Student: Which surface of the target, phosphoadenosine phosphosulfate reductase from Candidatus Nasuia deltocephalinicola, does this 82-residue minibinder cover?

Target: MKKNFIDFNPFFFKIINLNYRLEFIFSNFNNFVLSNSLSFEDIFLLKLFYFKKFKIKSFYINTGKVFINIINFLNKLSHYYDISIYYPNFLLINNYINKFGLYSFYNNIILRKICCYIRKIEIYNKVIYNYNLLITGQRSNRKNKKYFLDFDKSRNLIKYNLLYDWDYKDIFYFLEKFNILLNFLYNFNYPSIGCSPCTKKIKKNNYIRKGRWWWEKSKRRECGLHI

Starting binder: MSKEELIKELIKNIAKLFDLSPAESIVVLIEYELKTKDYSAEELKEIIKEVKELMKEFDIDESNEEMKELIKKLKEKIKEKE

Tutor: It covers the N-terminal stretch and neighbouring helices, a surface rich in aromatic side chains and bordered by charges. The structures and outcomes here are all model predictions, untested by experiment.

Student: For binding, is L29A/S63G an upgrade or a downgrade?

Tutor: A predicted upgrade, so both changes enter the baseline, the best design so far. In binder helix 2, alanine gives up L29's packing against target I6 and F12, while loop position 63 has no lasting target contact either way. The contacts don't explain the gain.

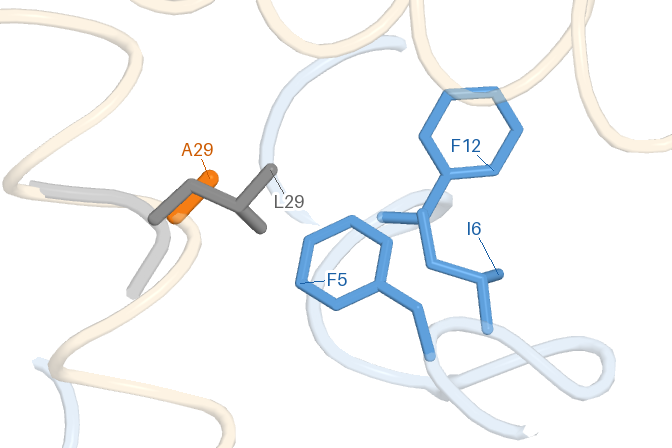
L29A near target F5, I6 and F12, with the old side chain gray, the new one orange and target residues blue. Dashes in these pictures mark polar contacts in a single prediction; the text counts only contacts that most of the models share.

Student: Does I7M/F18Y/K49R make it a weaker binder?

Tutor: Yes, far weaker in prediction, with no reliable pose. In baseline helix 1, I7 touches target I6, and F18 nestles among target I15, F44, L48, F51, F174 and F178; binder K49 has no regular partner. That greasy pocket may reject tyrosine's hydroxyl, though the changes aren't separated.

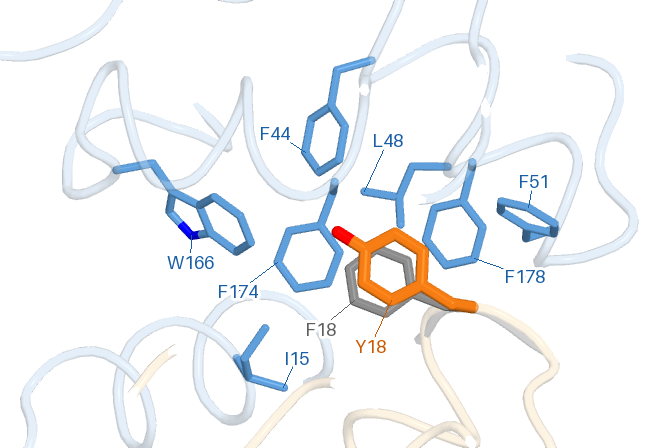
F18Y among target F44, L48, F51, F174 and F178.

Student: Does F18L/D19G make it stick better?

Tutor: No, predicted binding is much worse. Leucine keeps target F51, F174 and F178 but no longer reaches I15, F44 or L48. Glycine in the following loop loses the salt bridge to target K53. An underfilled pocket and a missing charge could both matter.

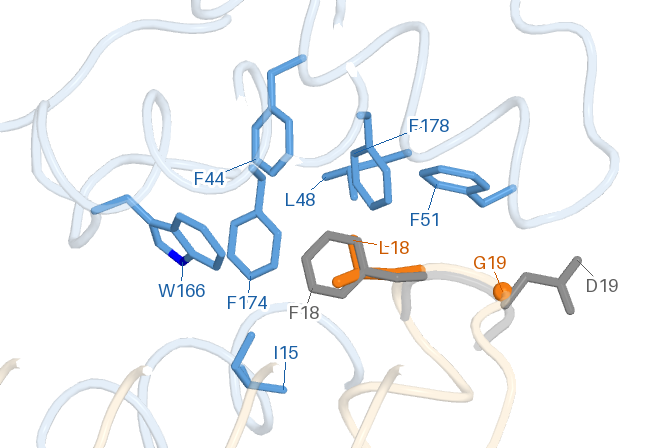
F18L/D19G with target F44, L48, F51 and F178.

Student: Is L6M favourable or unfavourable?

Tutor: Favourable in the model, and it joins the baseline. In helix 1, leucine only grazes target F8, whereas methionine rests against target F12. Binder I14 also gains target F11. The longer, flexible side chain probably fits this aromatic patch better.

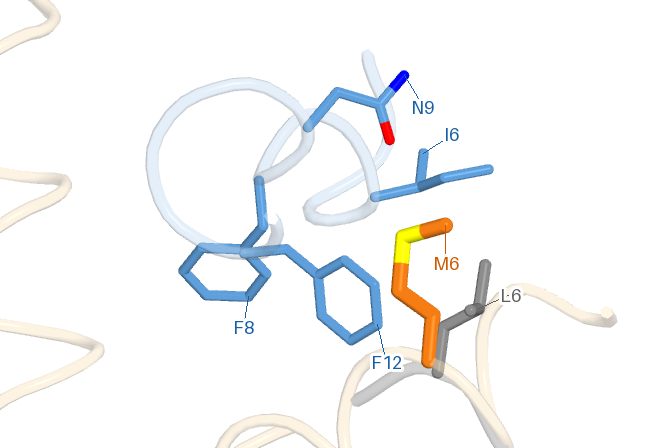
L6M beside target F8 and F12.

Student: Is the effect of K3R/E9Q/E33L on affinity positive, negative or null?

Tutor: About null, as computed, so the baseline stays. Arginine only brushes target I6, which binder K3 packs against. Position 9 keeps target F12, and L33 adds target I6 to its F8 contact. Elsewhere, target F5 swaps binder partners, so gains and losses may cancel.

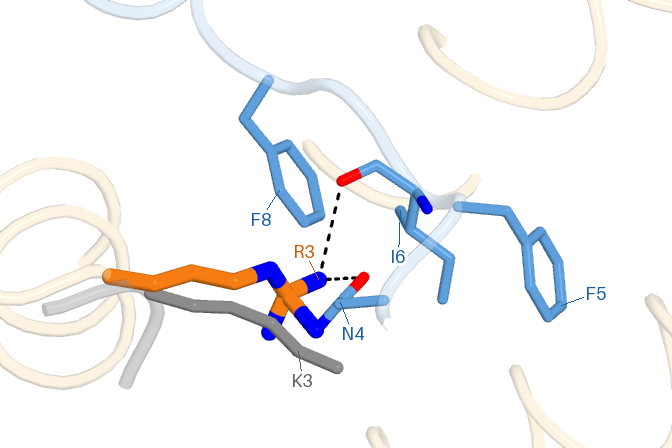
K3R near target N4, I6 and F8.

Student: Is D19K/E31V/E33R an upgrade or a downgrade?

Tutor: A large predicted downgrade. Lysine puts a positive charge beside target K53, replacing a salt bridge. Valine in helix 2 still touches target Y173 but loses E31's hydrogen bond to it and the salt bridge to target K177. Arginine leaves target F8. Removing two acids that face lysines is a plausible cause.

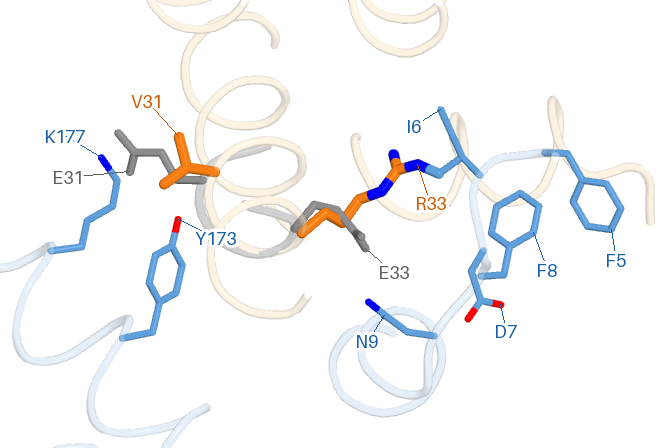
E31V/E33R with target D7, F8, Y173 and K177.

Student: Does N13F/V27Q/E31K weaken binding?

Tutor: Yes, the prediction is far worse, without a dependable pose. Phenylalanine cannot make binder N13's side-chain hydrogen bond to target N19, and K31 would face target K177 with like charge. Either could hurt, while binder V27 only skims the target to begin with.

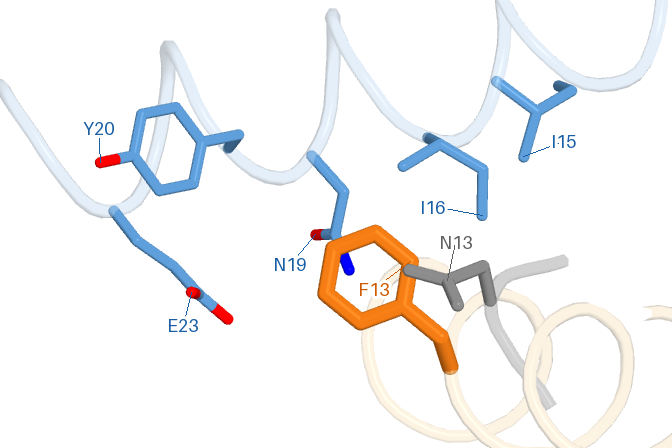
N13F overlaid on the baseline pose, near target I16 and N19.

Student: Does E33K help it stick?

Tutor: No, modelled binding stays roughly where it is, and so does the baseline. Lysine keeps target F8 and adds I6, while binder I30 and I47 lose target F5. Charge at position 33 seems to matter little.

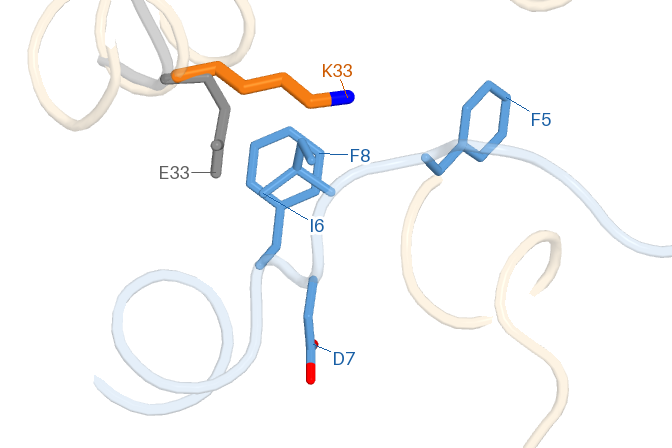
E33K beside target I6 and F8.

Student: Is I7L/L17P/L20K favourable or unfavourable?

Tutor: Strongly unfavourable in prediction; no trustworthy pose emerges. In the baseline, I7 touches target F5 and F8, L17 lies against target I15, L18, N19 and L48, and loop residue L20 covers target F178. Proline probably disrupts helix 1, and lysine may suit the aromatic surface poorly.

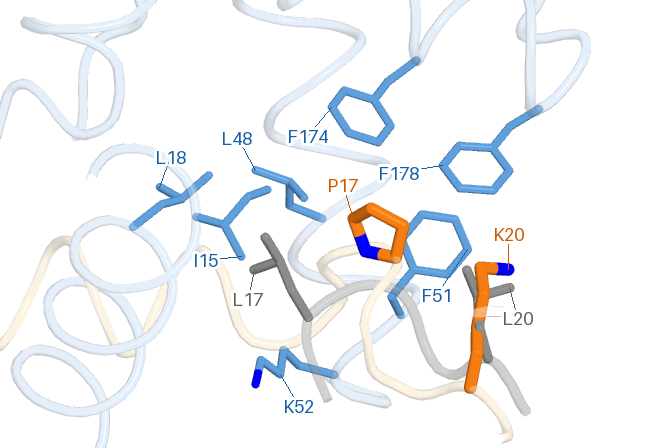
L17P/L20K overlaid on the baseline pose, near target I15, L48 and F178.

Student: Is the effect of V28S/E33D/I47T positive, negative or null?

Tutor: Negative, the model says. Serine in helix 2 trades packing on target F174 for a hydrogen bond to target K177. Aspartate contacts target F5 instead of F8, and threonine in helix 3 lets go of F5. The new polar bond apparently cannot repay the lost hydrophobic packing.

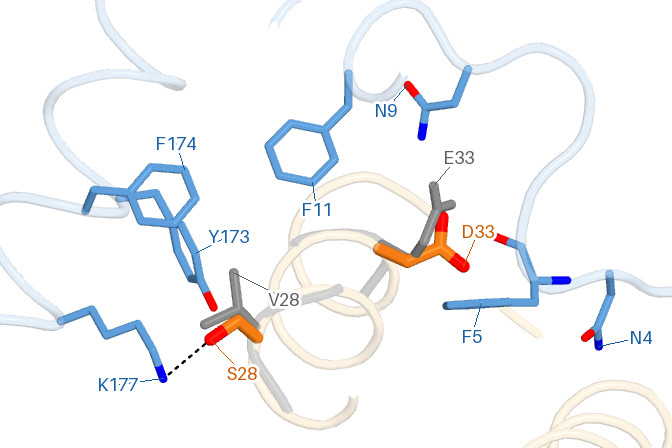
V28S/E33D with target F5, F174 and K177.

Student: Is K3Q/N13Q/E50L an upgrade or a downgrade?

Tutor: An expected upgrade, and all three enter the baseline. Binder Q3 hydrogen-bonds to the backbone of target I6. Q13 keeps target I16 and the hydrogen bond to N19, adding another involving backbone. In helix 3, L50 moves from target F5 to target K3 and F8. Extra hydrogen bonds and leucine's packing may all help, but this step cannot divide the credit.

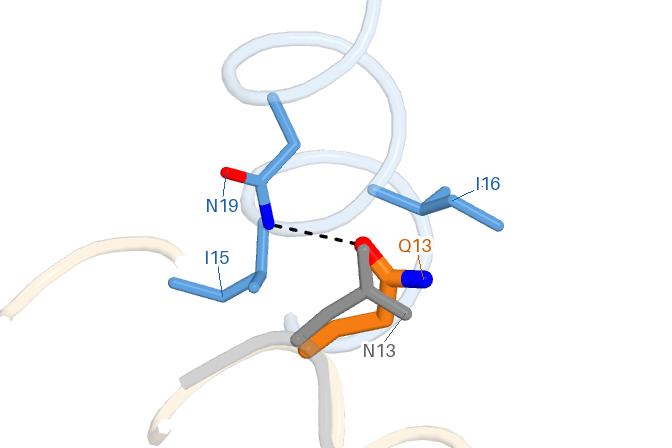
N13Q beside target I15, I16 and N19.

Student: Does L17F/V28I/I47G make it a weaker binder?

Tutor: Yes, much weaker as modelled. Phenylalanine gains target L22 and K52 but loses I15, and nearby binder Q13, I14 and K16 each lose a contact. I28 touches more of the target, while G47 all but abandons target F5 and I6. The ring may displace helix 1, and glycine may loosen helix 3.

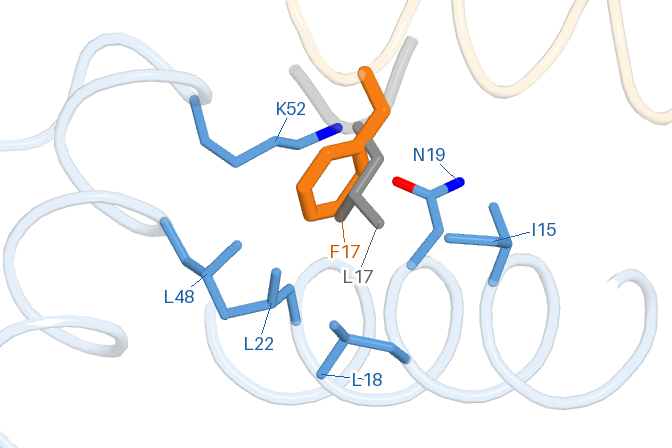
L17F among target I15, L18, L22, L48 and K52.

Student: Does E46L make it stick better?

Tutor: No, it makes predicted binding worse. This helix 3 position keeps target F5 but loses target K2, and binder L50 loses target K3 and F8. Glutamate probably suits the lysine-rich terminus better, although no salt bridge appears.

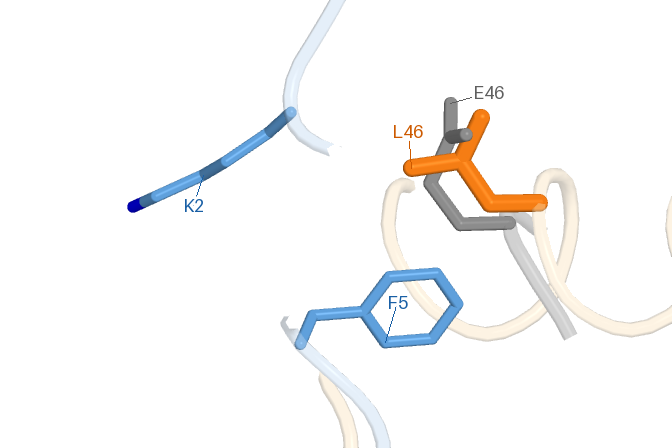
E46L beside target K2 and F5.

Student: Is Q13L/V28F/Y32F favourable or unfavourable?

Tutor: Very unfavourable by prediction, with no credible pose. The changes remove the side-chain groups that hydrogen-bond to target N19, from Q13, and to target D170, from Y32. F28 may also crowd target F174. Any of these could be responsible.

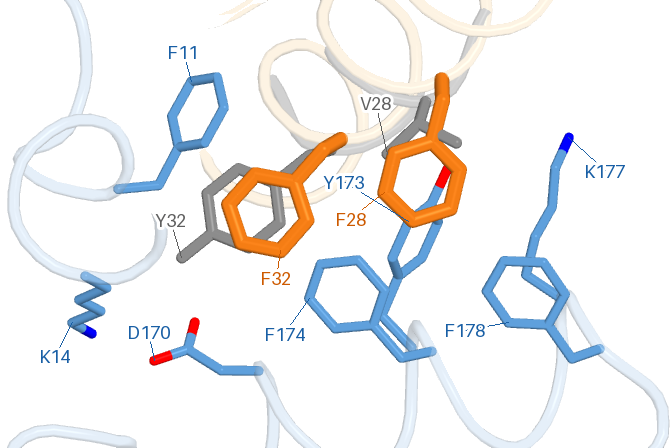
V28F/Y32F with target F11, D170 and F174.

Student: Is the effect of Y32M/K37Y positive, negative or null?

Tutor: Computed to be negative. Methionine keeps target F11 and gains Y173 but loses the D170 hydrogen bond. Loop residue 37 bonds to the backbone of target F8 instead of F5. The pose shifts, and binder Q3 and M6 lose contacts, suggesting that the original bonds help position the binder.

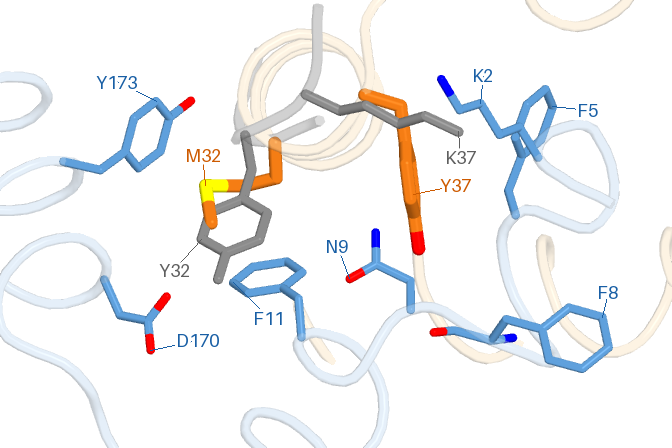
Y32M/K37Y with target F5, F8, F11 and D170.

Student: Which design comes out best?

Tutor: The one carrying K3Q/L6M/N13Q/L29A/E50L/S63G, predicted to bind far better than the start, with a confidently modelled interface.

Final binder: MSQEEMIKELIKQIAKLFDLSPAESIVVAIEYELKTKDYSAEELKEIIKLVKELMKEFDIDEGNEEMKELIKKLKEKIKEKE

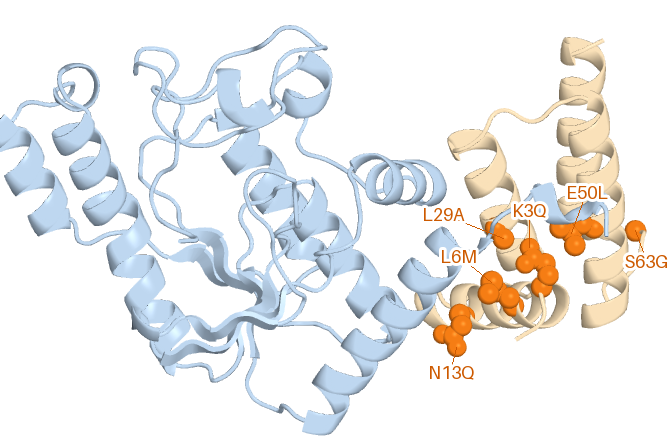
The final complex, with the target pale blue, the binder pale orange and changed side chains as orange spheres.

Student: What does this target want from a binder?

Tutor: The predictions favour a hydrophobic centre: binder F18 in the aromatic pocket, flanked by L17, L20 and V28, with M6 on target F12 and I47 on F5. Around it they favour acids at binder 19, 31 and 46, facing target lysines, and hydrogen-bonding side chains such as Q3, Q13 and Y32. Position 33 tolerates leucine or lysine.

They disfavour resizing the central side chains or making them polar, putting proline or glycine in contacting helices, placing lysine opposite lysine, and trading hydrogen bonds for grease. Most of that evidence comes from combined changes, so individual preferences remain inferences.